# Tuning a minibinder against a DUF4258 domain-containing protein

The surface this binder covers, on a DUF4258 domain-containing protein from Sporolactobacillus, has three parts: the exposed edge of a β-strand, a short acidic helix with the loop that follows it, and a neighbouring patch of hydrophobic side chains.

Target sequence: MCNFNKDDFVEFMQQGFGIIIDRSLVGEESIILYKDELDDKLISKQQKSKLPDRIIVHIFSYNEKSEWLAGILCDENTNVPLVLICIKDGNQIVEKPISP

Starting binder, 78 residues: QPVRERSVRPVIEEFLAERGVAFEDLSEEQKKILYDGFRRRGLAPFSALRRSGREYSYAEKREIVREAYAPVKAVESQ

Predicted structure:
Amino acid sequence: MCNFNKDDFVEFMQQGFGIIIDRSLVGEESIILYKDELDDKLISKQQKSKLPDRIIVHIFSYNEKSEWLAGILCDENTNVPLVLICIKDGNQIVEKPISP
Amino acid sequence: QPVRERSVRPVIEEFLAERGVAFEDLSEEQKKILYDGFRRRGLAPFSALRRSGREYSYAEKREIVREAYAPVKAVESQ
């Protein structure tokens, strides 16, 4: 994952949503899957069409009052970050393309 | 940290191949129906908001596909 770590997630949640995160409760997971496995609610069709067929997703999660997920979608082969998404309670609330 | 293969597509592909169906021949709607079977069970990325170290067995995944395939089956009989 390019330079987004657990501390970046904590800051992202604080700055973006005013939520104080208990860092010890932050989940991290990195997975590989096909882009067509992503629900249409997680990423726009425009951004999905630009993704390679296979992707790595670096996931940061926080499930206290609400279910929060930040996902960094990367090229499987290069690990180059392409899109940042943030999901609250199963619904996308942030979609930010990452320029090379 | 370790990167896990979490795709359910290979299980779907194997299930379909046993029935003479190629995954790539399914419509986007049919693919969505199959993936939704897993999403409702918490086996897809957005459903992974729950932390889990549990691995679902191949048999469990096969049963999910079988159940989700029922509404897809009507278009298979060409």

The binder lays its N-terminal segment along target residues Ser30 to Tyr34, pairing with that strand through backbone hydrogen bonds. Its first two helices meet the target's Asp36, Glu37 and Asp39, and the loop after its second helix rests on the target's Leu33, Leu38 and Leu42.

Each mutant is made from the best design so far, the incumbent, and compared with it. All structures and outcomes here are computed predictions that have not been checked by experiment.

## 1. R51S

Introduced into the binder, R51S leaves the predicted affinity about the same. The binder's Arg51 sits in a loop with no stable contact to the target, and serine finds none either. Binder Arg39 adds a hydrogen bond to the backbone of target Leu38, to no evident benefit. The starting design remains the incumbent.

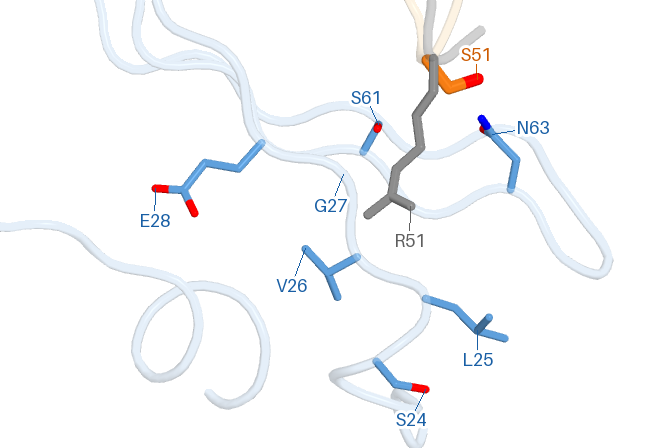
R51S, with the old side chain in gray, the new one in orange and target residues, including Glu28, Ser61 and Asn63, in blue. Dashes in these pictures mark polar contacts in a single prediction; a bond that most other predictions lack is treated as absent in the text.

## 2. S77A

The predicted binding outlook for S77A is neutral. Position 77 lies in the binder's third helix, near the C-terminus, where neither serine nor alanine engages the target. The same extra hydrogen bond from binder Arg39 appears, and the mutation is not kept.

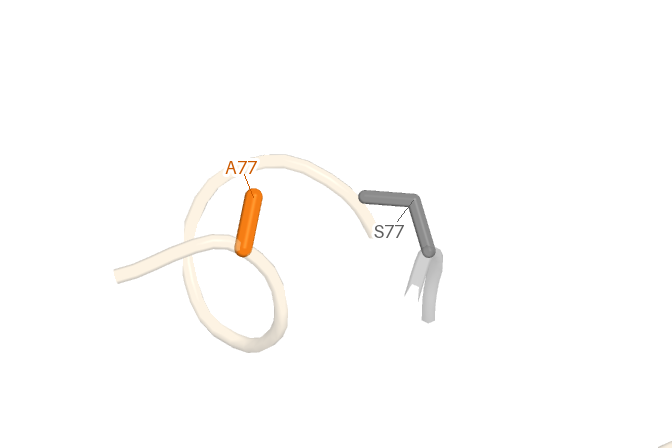
S77A, with the old binder laid onto the new pose and no target residue near enough to draw.

## 3. S7N

Carrying S7N, the binder is predicted to hold the target more weakly than the incumbent does. Ser7, just ahead of the binder's first helix, nestles against target Leu33 and Tyr34 and hydrogen-bonds to Glu37. Asparagine keeps the packing but bonds to the backbone of target Ile32 instead. The trade suggests that serine's short hydroxyl is well placed for Glu37, so Ser7 stays.

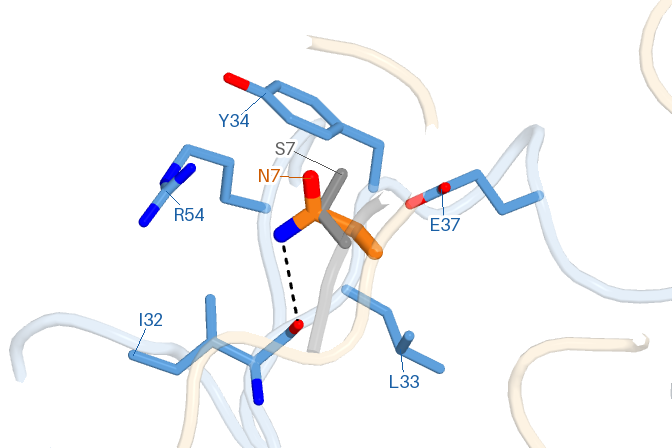
S7N among target Ile32, Leu33, Tyr34, Glu37 and Arg54.

## 4. V3L

From what the model says, V3L likely has little effect on binding. Val3, in the binder's N-terminal segment, lies across target Ser30, Ile31 and Ile32. Leucine keeps those contacts and also reaches Ile56. The site seems to have room for a larger aliphatic side chain without rewarding it, and valine is retained.

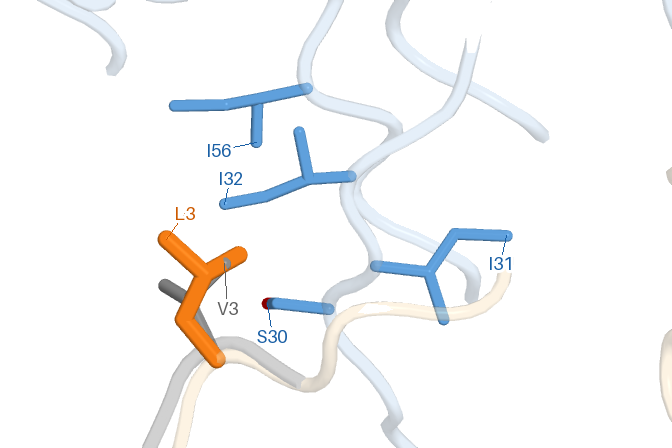
V3L beside target Ser30, Ile31, Ile32 and Ile56.

## 5. V8A

With V8A introduced, the predicted affinity is compromised. Val8, in the binder's first helix, hydrogen-bonds to target Glu37 through its backbone, as does alanine. Elsewhere, binder Arg39 loses its salt bridge to target Asp39. Valine may help position the binder's helices, though the contacts do not establish this. The mutation is dropped.

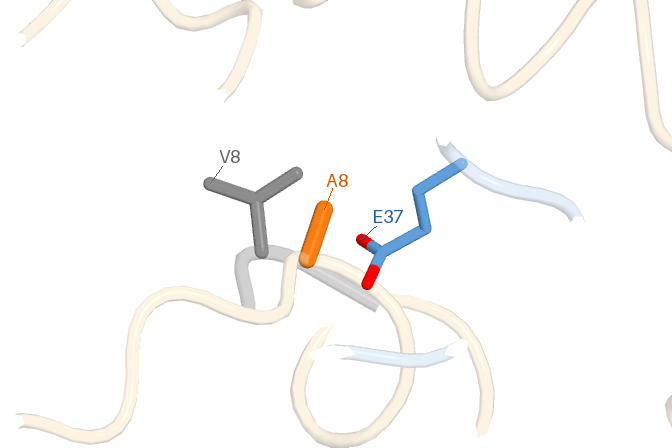
V8A next to target Glu37.

## 6. R51Q

For R51Q, the modelled binding outlook is neutral. Glutamine grazes target Ser61 from a loop position where arginine had no lasting partner. Binder Pro45 slips off target Leu33, and binder Arg39 swaps its salt bridge with target Asp39 for a hydrogen bond to the Leu38 backbone. Since that bridge goes here at no net cost, its loss alone may not explain V8A. The incumbent stands.

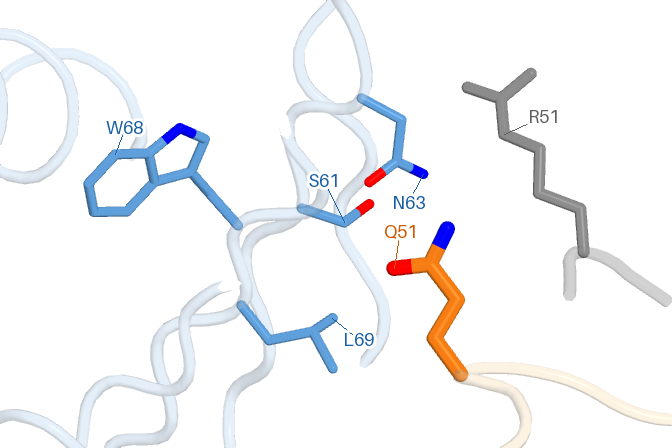
R51Q near target Ser61, Asn63, Trp68 and Leu69, with the old binder laid onto the new pose.

## 7. R6E

With R6E, the binder's computed interaction is far weaker than the incumbent's. Binder Arg6 pairs its backbone with target Ile32, rests on Ile31 and forms a salt bridge with Glu29. The mutant cannot be placed reliably on the target, so its contacts are unknown. A plausible cause is that glutamate brings a negative charge up to Glu29, turning attraction into repulsion right where the backbones pair. Arg6 stays.

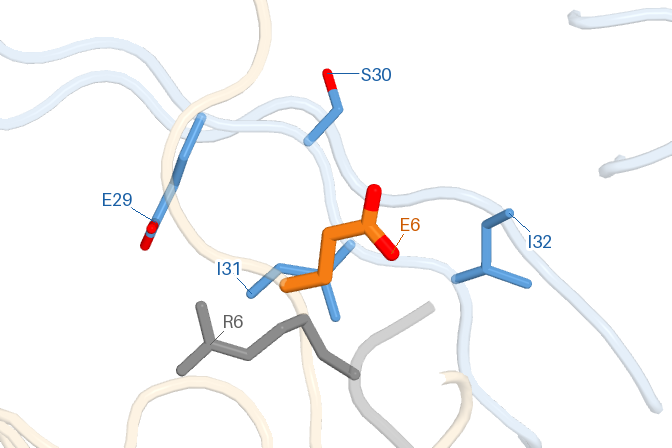
R6E with target Glu29, Ser30, Ile31 and Ile32.

## 8. Y35E

The model indicates that Y35E likely diminishes binding sharply. From the binder's second helix, Tyr35 covers target Asp36 and Glu37 and hydrogen-bonds to Asp36. Glutamate hardly reaches that aspartate, which also loses its salt bridge with binder Arg9. The mutation probably costs twice, removing the ring's packing and pointing an acid at an acidic helix. It is discarded.

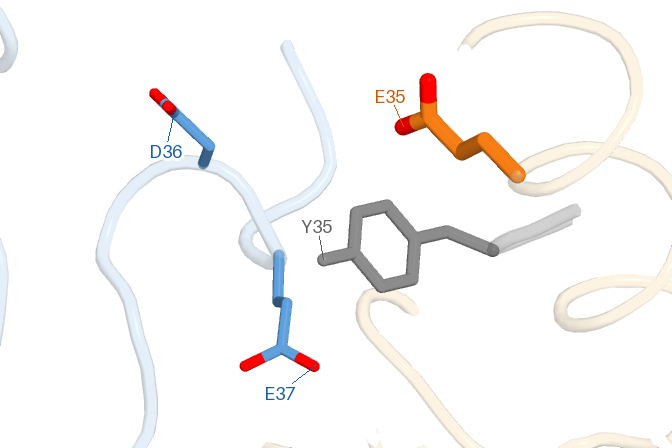
Y35E facing target Asp36 and Glu37.

## 9. R39V

Placed in the binder, R39V lowers the expected affinity. Arg39, a turn further along the second helix, hydrogen-bonds to the backbone of target Glu37 and lies against Asp39, with which it forms a salt bridge. Valine only brushes Asp39. It appears to lack both the reach and the charge that suit this acidic stretch, and the incumbent is unchanged.

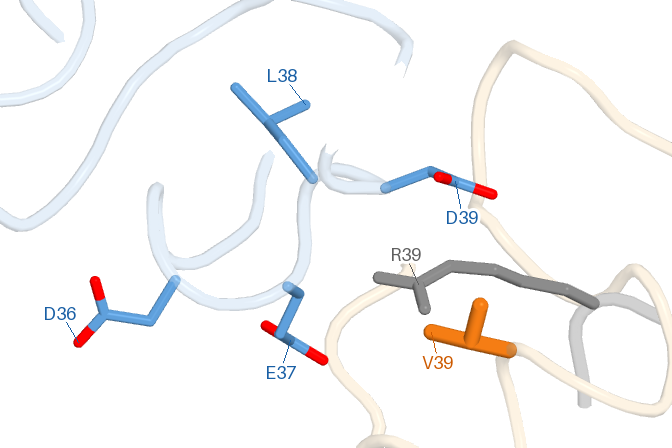
R39V opposite target Asp36, Glu37, Leu38 and Asp39.

## 10. L49S

The computed binding outlook for L49S is positive. Leu49, in the loop after the binder's second helix, only skims target Ser61, Asn63 and Leu69, and serine has no persistent target contact at all.

The gains come elsewhere: binder Phe46 now touches target Leu38, binder Ala48 meets target Gly90, and binder Val3 reaches target Ile56. One reading is that replacing a bulky, poorly engaged leucine with a small polar residue lets the loop settle more snugly. The L49S mutant becomes the incumbent.

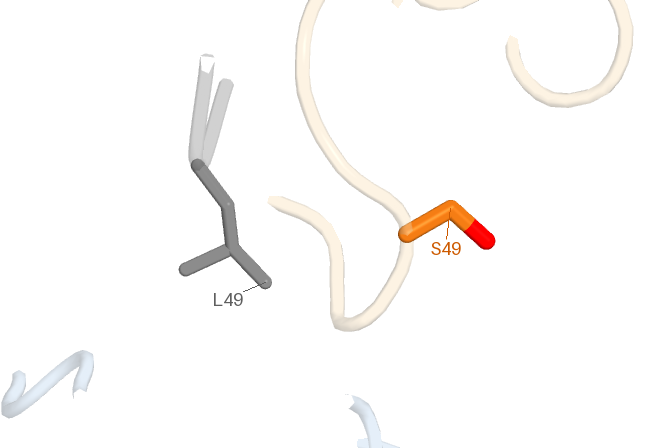
L49S, with the old binder laid onto the new pose and no target residue within drawing distance.

## 11. E5D

Carrying E5D, the binder forms a predicted interaction that roughly matches the new incumbent's. Glu5, in the N-terminal segment, leans on target Ile32 and makes a salt bridge with Arg54. Aspartate does both despite being one carbon shorter, although binder Val3 loses touch with target Ile56. Either acid seems to serve, and Glu5 is kept.

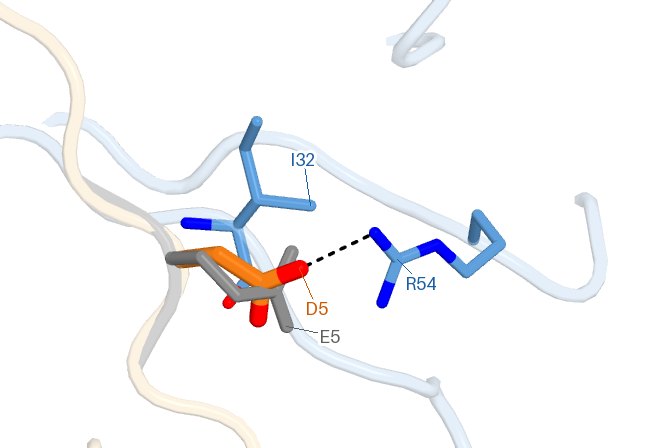
E5D beside target Ile32 and Arg54.

## 12. S7Y

According to the model, S7Y likely weakens binding severely. Where the binder's serine fits against target Leu33 and Tyr34 and bonds to Glu37, tyrosine yields no trustworthy bound structure. Together with S7N, this suggests a tight site, in which a somewhat larger residue loses the Glu37 bond and an aromatic ring may not fit at all. The mutation is set aside.

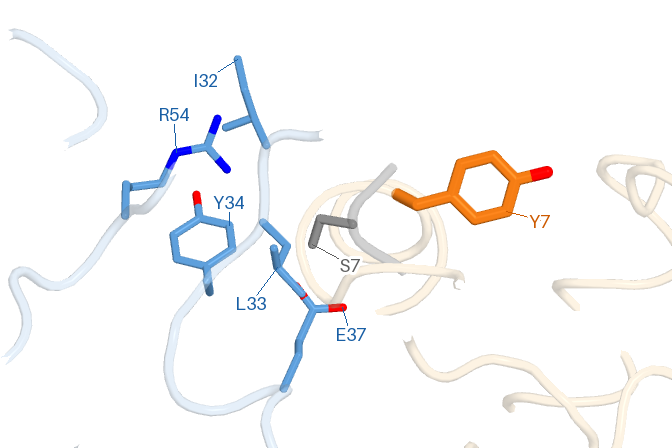
S7Y laid onto the earlier design's pose, with target Ile32, Leu33, Tyr34, Glu37 and Arg54.

## 13. P45D

Introducing P45D reduces the predicted affinity. In the incumbent, the binder's loop residue Pro45 sits on target Leu33. Aspartate contacts Leu42 instead and comes close to the like-charged target Asp39. Packing also lapses between binder Phe46 and target Leu69, binder Ala48 and target Gly90, and binder Val3 and target Ile56.

Charge repulsion and the loss of proline's rigidity could both unsettle the loop. A new salt bridge from binder Arg9 to target Asp53 does not make up the difference, so Pro45 stays.

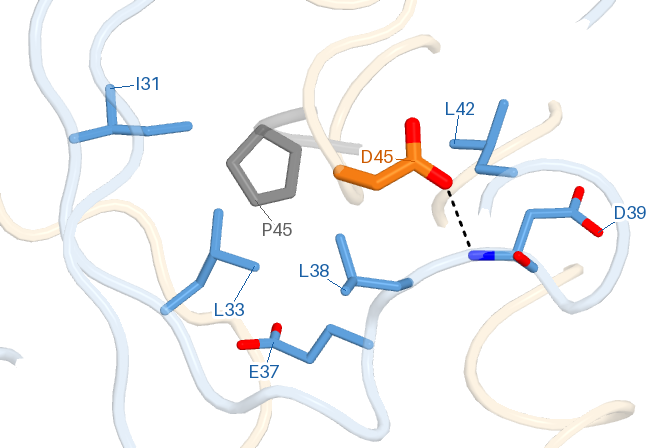
P45D among target residues including Leu33, Leu38, Asp39 and Leu42.

## 14. R50K

R50K has a neutral predicted binding outlook. The binder's loop residue Arg50 forms a salt bridge with target Glu67, whereas lysine keeps the charge but has no regular partner. The bridge apparently adds little, as is common for ion pairs exposed to water. The incumbent carries on.

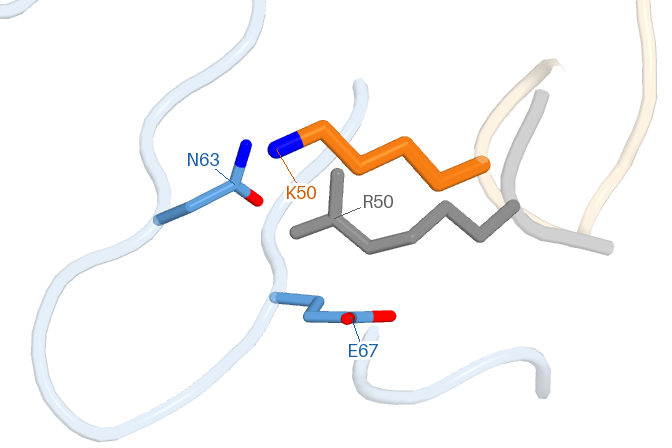
R50K near target Asn63 and Glu67.

## 15. V3H

Bearing V3H, the binder is expected to interact more weakly than the incumbent. Histidine keeps valine's contacts with target Ser30, Ile32 and Ile56 but gives up Ile31. Binder Glu5 also comes off target Ile32, and binder Arg50 parts from target Glu67. Since leucine was tolerated here, the likely trouble is that a flat, polar ring suits these isoleucines less than an aliphatic chain does. Val3 remains.

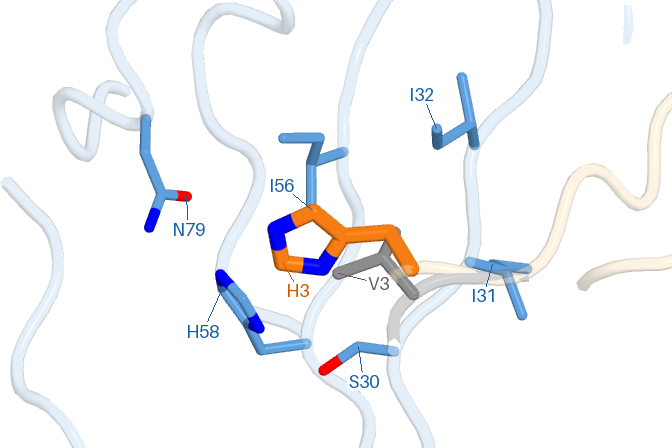
V3H with target residues including Ser30, Ile31, Ile32 and Ile56.

## 16. L43A

From what the model says, L43A likely enhances binding. Position 43 lies in the loop after the binder's second helix, and neither leucine nor alanine makes sustained contact with the target. The contacts therefore do not explain the gain, though an effect on the loop's shape is possible. L43A joins L49S in the incumbent.

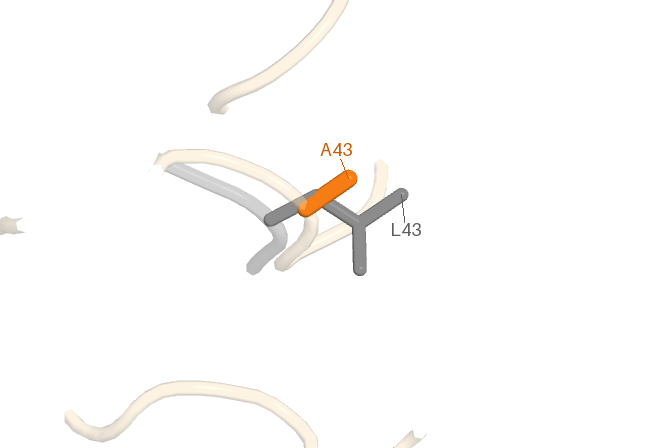
L43A, with no target residue close enough to be shown.

## 17. R6F

Introduced into the binder, R6F gives a far lower predicted affinity. Phenylalanine preserves the backbone pairing with target Ile32 and the packing against Ile31, but cannot form the salt bridge with Glu29. Binder Val3 also leaves target Ile56, and binder Phe46 leaves target Leu69.

New salt bridges, from binder Arg4 to target Glu29 and from binder Arg9 to target Asp53, do not rescue the mutant. Read alongside R6E, this points to a need for positive charge at position 6 itself. Arg6 is retained.

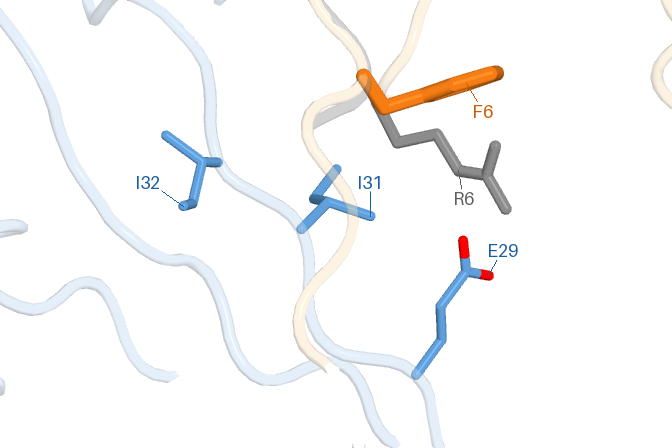
R6F against target Glu29, Ile31 and Ile32.

## The final design

The best design carries L43A and L49S, and is predicted to bind far better than the starting binder.

Final sequence: QPVRERSVRPVIEEFLAERGVAFEDLSEEQKKILYDGFRRRGAAPFSASRRSGREYSYAEKREIVREAYAPVKAVESQ

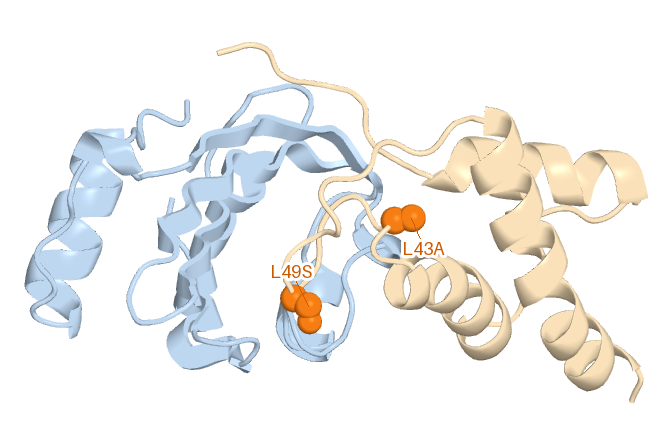
The final complex, with the target in pale blue, the binder in pale orange and the side chains changed by L43A and L49S as orange spheres.

## What this target wants from a binder

Along the strand edge, the predictions favor an extended segment whose backbone pairs with target Ser30 and Ile32. On the binder, that goes with an aliphatic residue at position 3, an arginine at 6 to meet target Glu29, and a small serine at 7 to bond to target Glu37. Either acid at position 5 can pair with target Arg54.

Over the target's acidic Asp36, Glu37 and Asp39, they favor hydrogen-bond donors and positive charge, supplied by binder Tyr35 and Arg39. Binder Arg9 also forms a salt bridge here but was never mutated, and valine is preferred to alanine at position 8.

At the hydrophobic patch, the modelled binder sets Pro45 on target Leu33 and Phe46 among target Leu38, Leu42, Val57, Ile59, Leu69 and Ile85, although Phe46 is also untested. Both predicted improvements come from shrinking leucines in this same loop that had little or no target contact. The substitutions tried at binder positions 50, 51 and 77 make little difference.

The predictions argue against acids at binder positions 6, 35 and 45, all near target carboxylates. They also disfavor extra bulk at 7, histidine at 3, and hydrophobic replacements for the arginines at 6 and 39.